# Side-chain edits in a minibinder against an archaeal ACT domain

The site on this ACT domain-containing protein from a Candidatus Bathyarchaeota archaeon mixes exposed nonpolar side chains with charges and free backbone groups across a helix, strands and loops. A binder must cover the nonpolar surface without burying polar groups unpaired.

Target sequence: MFILLSSSNGKITIPIRELNIDDGCFLVYKHGKKLMLKRIGDLNDVVVYVRVQVNNVPGIKANVMLKLAEYSELKTAKFEEKGEEIIIHLVVKVIDNNFFRKISDDLRETLHVKKCDISILNHSLD

Starting binder, 75 residues: SISEMLKPNLQAVYTDYDDAVRRAKEIEARGAADGDPVLVIARQLVLRNLGKRNFRAVEIGLEWLIEDYEKLERQ

Folding the sequences together gives this model.
Amino acid sequence: MFILLSSSNGKITIPIRELNIDDGCFLVYKHGKKLMLKRIGDLNDVVVYVRVQVNNVPGIKANVMLKLAEYSELKTAKFEEKGEEIIIHLVVKVIDNNFFRKISDDLRETLHVKKCDISILNHSLD
Amino acid sequence: SISEMLKPNLQAVYTDYDDAVRRAKEIEARGAADGDPVLVIARQLVLRNLGKRNFRAVEIGLEWLIEDYEKLERQ
């Protein structure tokens, strides 16, 4: 099944129901010249971007994952090495009400964690 | 080696929930005997998250652990 779409005012509208895709929230990102679209949750889900800077020691990335997974469901993750440090990028769906209250302190109290930044990904309404 | 102990767990996460749980318990038994914090992390990733169906965290967490220990084991 193919659908041809035209842009209007820098936006495209995707009729996901015609593609048998349920309503929800979608993560959109660019891969080369391609737009990638991934359904990651329901409309009311809270989706968060977490950026963690850590010392580059064996097991630190997995330990950060373990701490985040206590309060959230992982949707995607990647990391980049910068010499003796690693920057970890995670997109998570919040599943526990304690996420915002505890996760920042839990990460900052973790050995080898230098910095963490937490941002709610707002739904695009336009 | 630690990396070789972890690889079957990663494969089981893709194919068979019960097998992934069984392998994580085997790693737990070895980690408890040795007091190795890496094996504790691997066990906790599997046991705490497969039941929650947080498969991406288990998959990627184990991949990252395996990569770390393959690199360390080459030194």

All structures and binding effects are computational predictions, with no experimental measurements behind them. Each round edits the reference, the best design so far, which is initially the starting binder. Residues belong to the binder unless assigned to the target.

## Helix 4 and its neighbors on helix 3

Round 1 makes R56W+A57N. R56 lies against target L74, near the like-charged target K38, while A57 touches target M65 and L74. Where these edits are made, predicted affinity falls sharply. No reliable pose emerges, perhaps because of the bulky indole or a polar amide facing nonpolar surface.

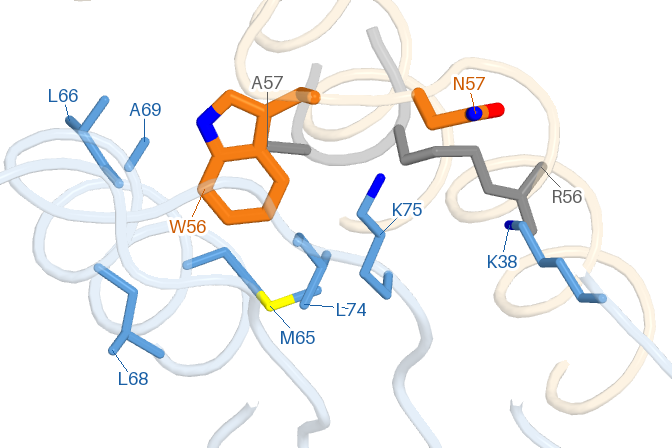
R56W+A57N near target K38, M65 and L74, with old side chains gray, new ones orange and target residues blue. Throughout, dashed lines are the polar contacts of just the one model drawn; the discussion ignores those that don't recur across predictions.

Round 2 makes Q44R+D68E. Q44 rests on target L66, and D68 contacts target P58, hydrogen-bonds to the target's G59 backbone and pairs with its K61. For this variant, predicted association is strongly disfavored relative to the reference. Its placement is uncertain. Glutamate may overshoot the partners that aspartate reaches, though Q44R could also be responsible.

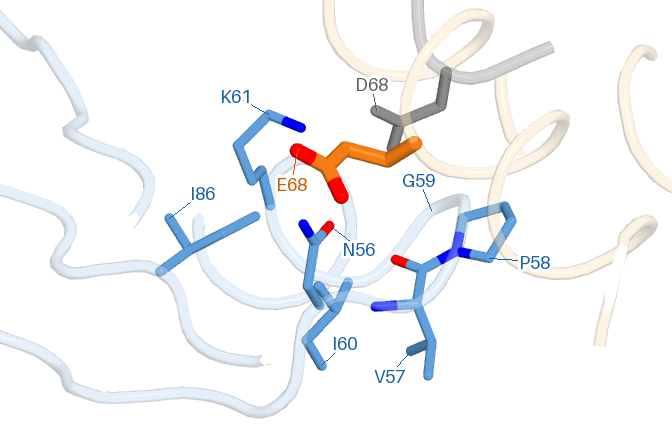
D68E laid onto the earlier pose, near target P58, G59 and K61.

Round 3 makes A57S+E67D. A57 sits on target M65 and L74, and E67 grazes target F79. The variant's computed affinity decreases, and the model cannot place it reliably. A hydroxyl may suit that nonpolar patch poorly, and both new residues favor helices less than the old ones.

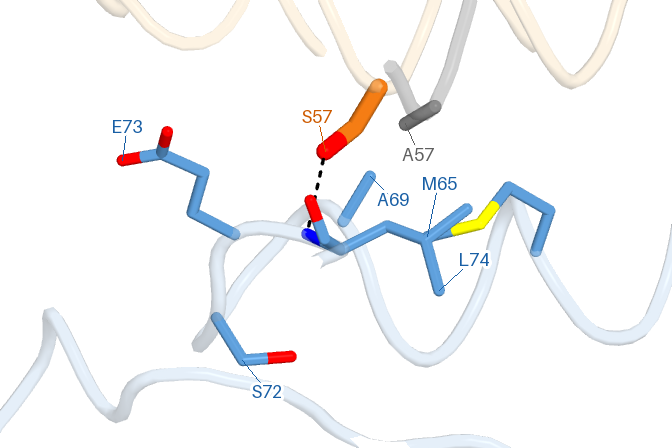
A57S near target M65 and L74.

Round 4 makes E59R+K71E. E59 has no persistent target partner, whereas K71 forms a salt bridge with target E81. Swapped into the reference, these charge reversals severely impair predicted binding, leaving no dependable pose. Repulsion between E71 and target E81 is a plausible contributor.

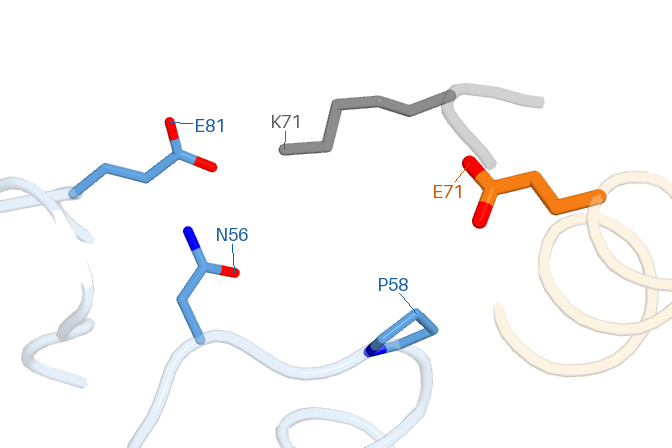
K71E laid onto the earlier pose, near target E81.

Round 5 makes R56K alone, at the position beside target L74 and K38. The variant is predicted to gain affinity and becomes the reference. Lysine keeps both neighbors, including the like charge. Elsewhere, L45 leaves target M65, A57 leaves target L74, and R48 loses its salt bridge with target E70. These contacts do not explain the gain.

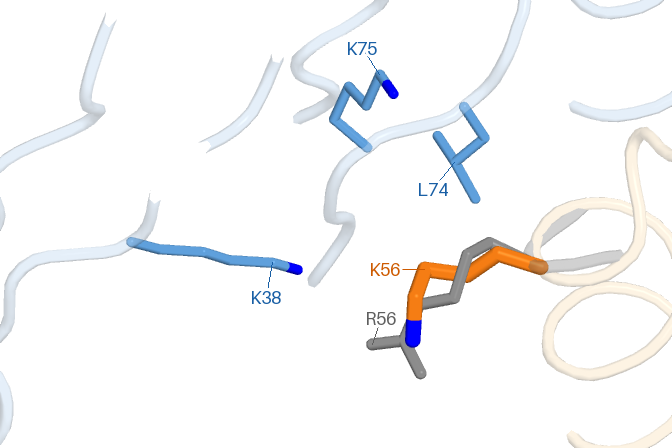
R56K near target K38 and L74.

Round 6 makes A57R+D68V. A57 now touches target M65, while D68 still engages target P58, G59 and K61. With this pair, modelled affinity drops steeply and no pose is well defined. Valine cannot supply aspartate's hydrogen bond or salt bridge, and arginine may crowd a space that held only a methyl group.

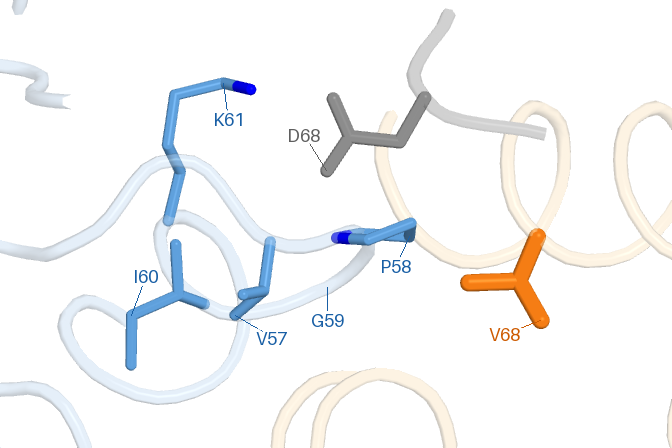
D68V laid onto the earlier pose, near target P58, G59 and K61.

Round 7 makes K52A+L72K. K52 hydrogen-bonds to the backbone of target A69 and E70, and L72 brushes target P58. Predicted association is favored over the reference, so both edits are carried forward. Neither new residue holds a steady target contact. I41 gains target G59, R48 gains target L66, A57 trades target M65 for A69, and K56 leaves target L74. The benefit may come from this resettling, but cannot be assigned to either edit.

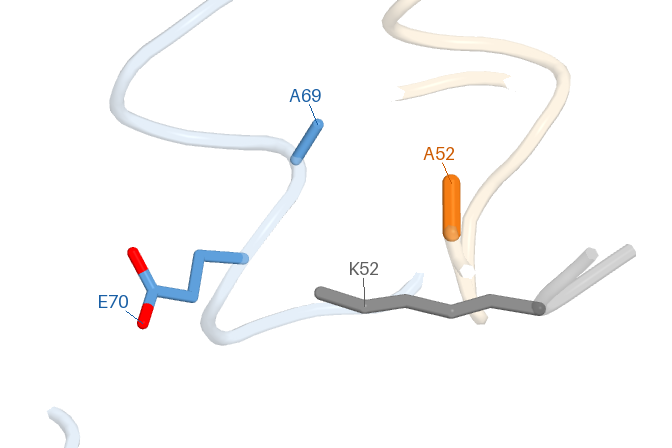
K52A near target A69 and E70.

## Helix 3 along the target helix

Round 8 makes R48S+L65M. R48 lies on target L66 and again pairs with target E70, while L65 covers target A62. The variant's predicted affinity decreases greatly, and its binding geometry is unresolved. Serine cannot replace arginine's reach or charge, but the more flexible methionine could equally be at fault.

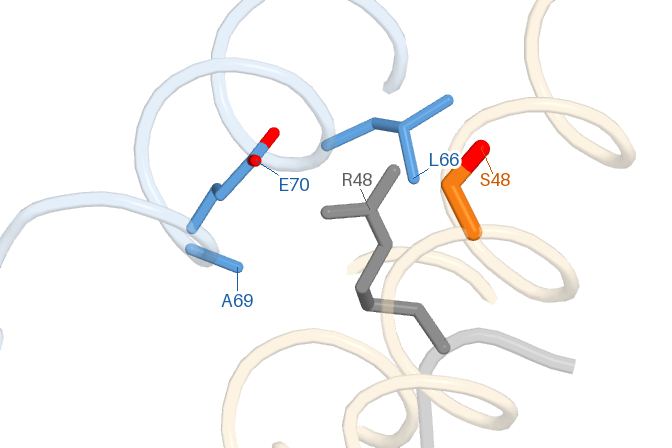
R48S laid onto the earlier pose, near target L66 and E70.

Round 9 makes R43M+N49H, at positions without steady target contacts. Introduced into the reference, the pair greatly boosts predicted binding and is carried forward. The pose shifts. H49 hydrogen-bonds to the target's L66 backbone and lies against its L66, A69 and E70, while M43 remains unengaged. P37 reaches target L111, and V38 touches target G59 and bonds through its backbone to target N63. I41 releases target G59 and A62, and Q44 releases target L66. Histidine's ability to both pack and hydrogen-bond offers a likely explanation, although neither edit is tested alone.

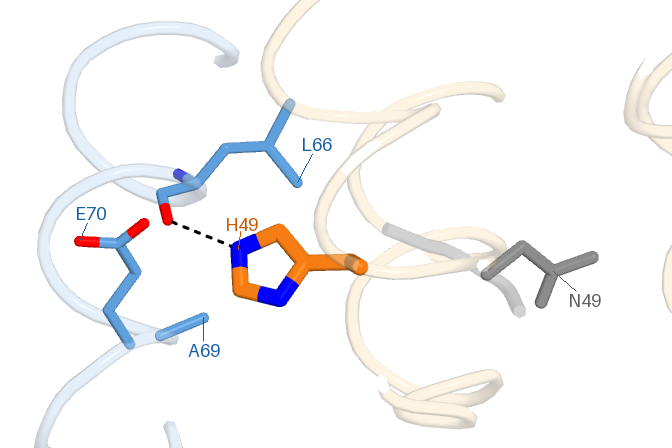
N49H near target L66, A69 and E70, with the old binder laid onto the new pose.

Round 10 makes P37Q, replacing the proline against target L111. The variant is expected to lose much of its affinity, and no trustworthy pose is found. Proline probably provides both a compact nonpolar contact and a rigid start to helix 3, which flexible, polar glutamine does not.

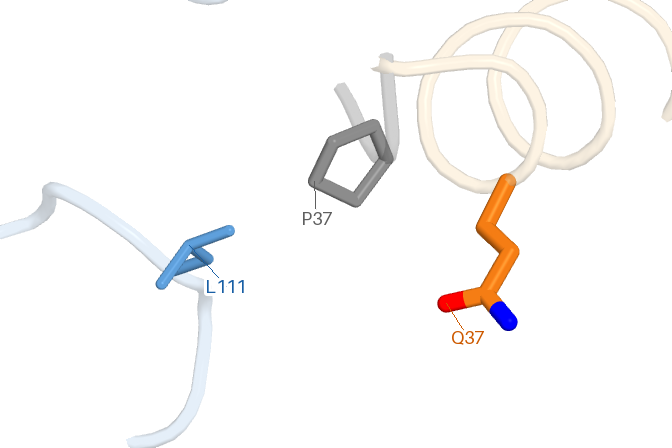
P37Q laid onto the earlier pose, near target L111.

Round 11 makes L45W. L45 nestles against target N63, L66 and K67. Where tryptophan takes its place, computed affinity plunges and the binder cannot be positioned with confidence. The indole is probably too large for this spot on the target helix.

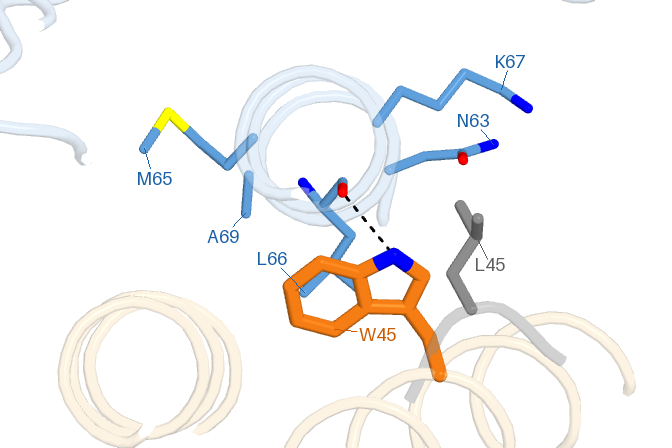
L45W near target N63, L66 and K67.

Round 12 makes I41V+R48P. I41 only skims target N63, and R48 pairs with target E70. Predicted association is on par with the reference, which is retained. V41 settles against target N63, while P48 has no lasting target contact. The salt bridge seems dispensable in this pose, unless valine compensates. Proline usually disrupts helices, so its tolerance here warrants caution.

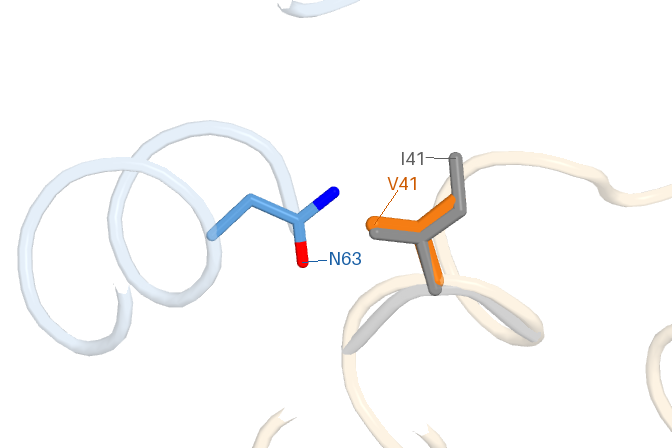
I41V near target N63.

## The target loop around P58

Round 13 makes K72Y. In the shifted pose, K72 rests on target P58. The variant's modelled affinity is maintained, and the reference stands. Tyrosine touches the same proline, suggesting that a ring adds little to what lysine's aliphatic stem provides.

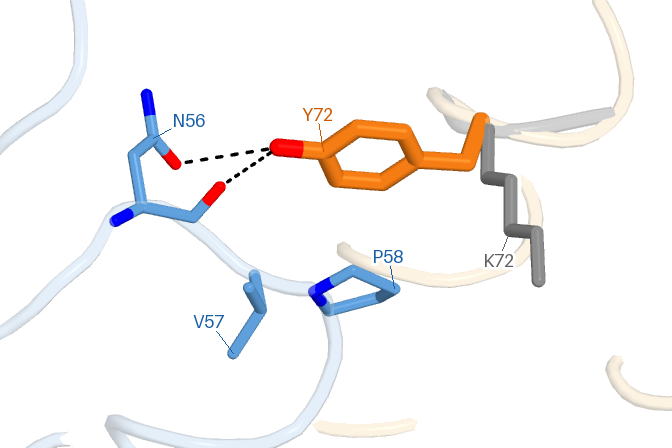
K72Y near target P58.

Round 14 makes V38S. V38 contacts target G59 and hydrogen-bonds through its backbone to target N63. Swapped into the reference, serine leaves predicted binding about the same and is not adopted. The hydrogen bond survives, but neither S38 nor L65 now touches target G59. The tolerance plausibly reflects a bond that needs no particular side chain.

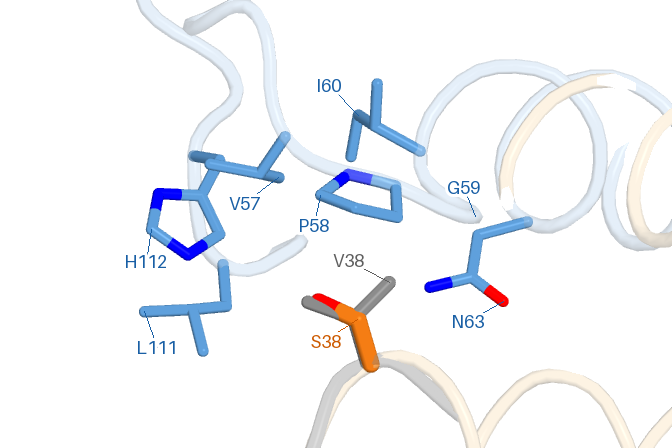
V38S near target G59 and N63.

## The surface around target M65 and L66

Round 15 makes L45F+I60Y. L45 meets target N63, L66 and K67, and I60 covers target M65 and L74. The variant is predicted to lose affinity heavily. F45 contacts target M65 and L66, while Y60 contacts target L74 and K75. The backbone bonds from V38 and A42 to target N63 vanish, as does the bond from N54 to the target's A69 backbone. The larger rings may lever the binder out of register, consistent with the result for L45W.

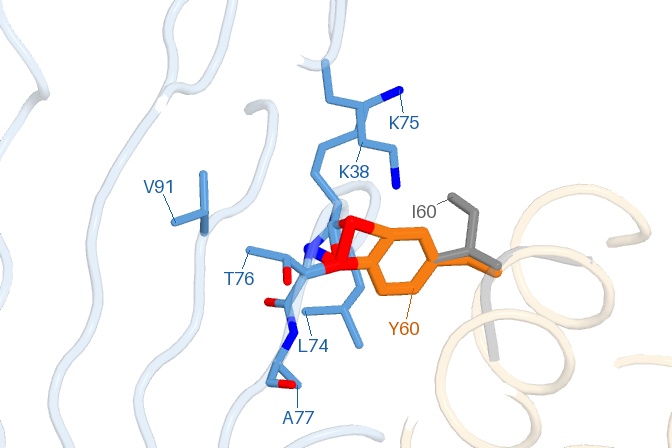
I60Y near target L74 and K75, with the old binder laid onto the new pose.

Round 16 makes H49I+A57I. H49 bonds to the target's L66 backbone and packs against its L66, A69 and E70, while A57 lightly touches target M65, L66 and A69. With these edits, computed affinity falls far below the reference and no convincing pose remains. Isoleucine cannot reproduce histidine's hydrogen bond, and may also be too bulky at position 57.

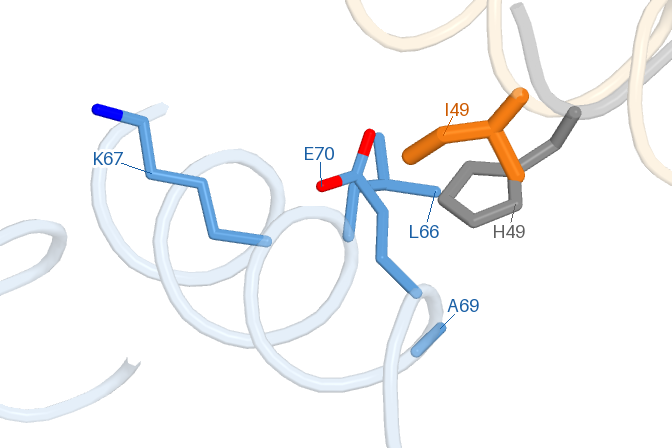
H49I laid onto the earlier pose, near target L66, A69 and E70.

Round 17 makes V46I+R48G. V46 makes marginal contact with target L66, and R48 pairs with target E70. Predicted association is comparable to the reference, which stays unchanged. I46 packs against target L66, and G48 makes no stable target contact. Again, the salt bridge is either of little value here or offset by added packing.

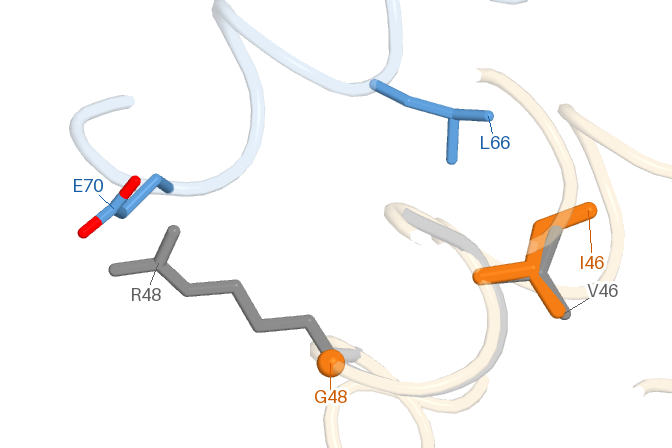
V46I+R48G near target L66 and E70.

## What the target favors

The best design comes from round 9 and carries R43M+N49H+K52A+R56K+L72K. It has a confidently modelled interface and is predicted to bind far better than the starting binder.

Final sequence: SISEMLKPNLQAVYTDYDDAVRRAKEIEARGAADGDPVLVIAMQLVLRHLGARNFKAVEIGLEWLIEDYEKKERQ

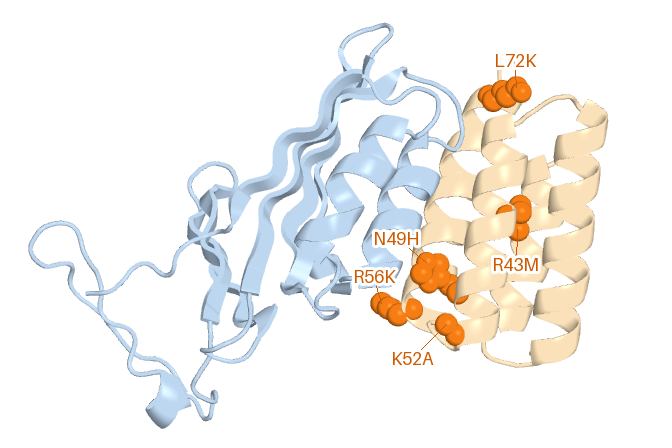
The final complex, with the target pale blue, the binder pale orange and side chains that differ from the start as orange spheres.

On helix 3, the predictions favor proline at 37 against target L111 and a medium-sized aliphatic residue at 45, both supported by single edits. They also favor H49, which packs and hydrogen-bonds at target L66, though the evidence comes from paired edits. Hydrogen bonds from the V38 and A42 backbone to target N63, and from N54 to the target's A69 backbone, appear to hold the register.

On helix 4, I60 and W64 cover the nonpolar patch around target M65 and L74. W64 also reaches target F79, while L65 covers target A62 and Y69 meets target P58. W64 and Y69 are never varied. Lysine is preferred to arginine at 56. Paired edits suggest keeping alanine at 57, a short acid at 68 for target G59 and K61, and a positive charge at 71 for target E81.

Positions 38 and 72 tolerate the substitutions tried in the final pose, as do 41, 46 and 48 in pairs. The predictions argue against aromatic bulk at 45 and against glutamine at 37. Less certainly, they disfavor enlarging 57 or 60 and disturbing the polar contacts of 49, 68 and 71.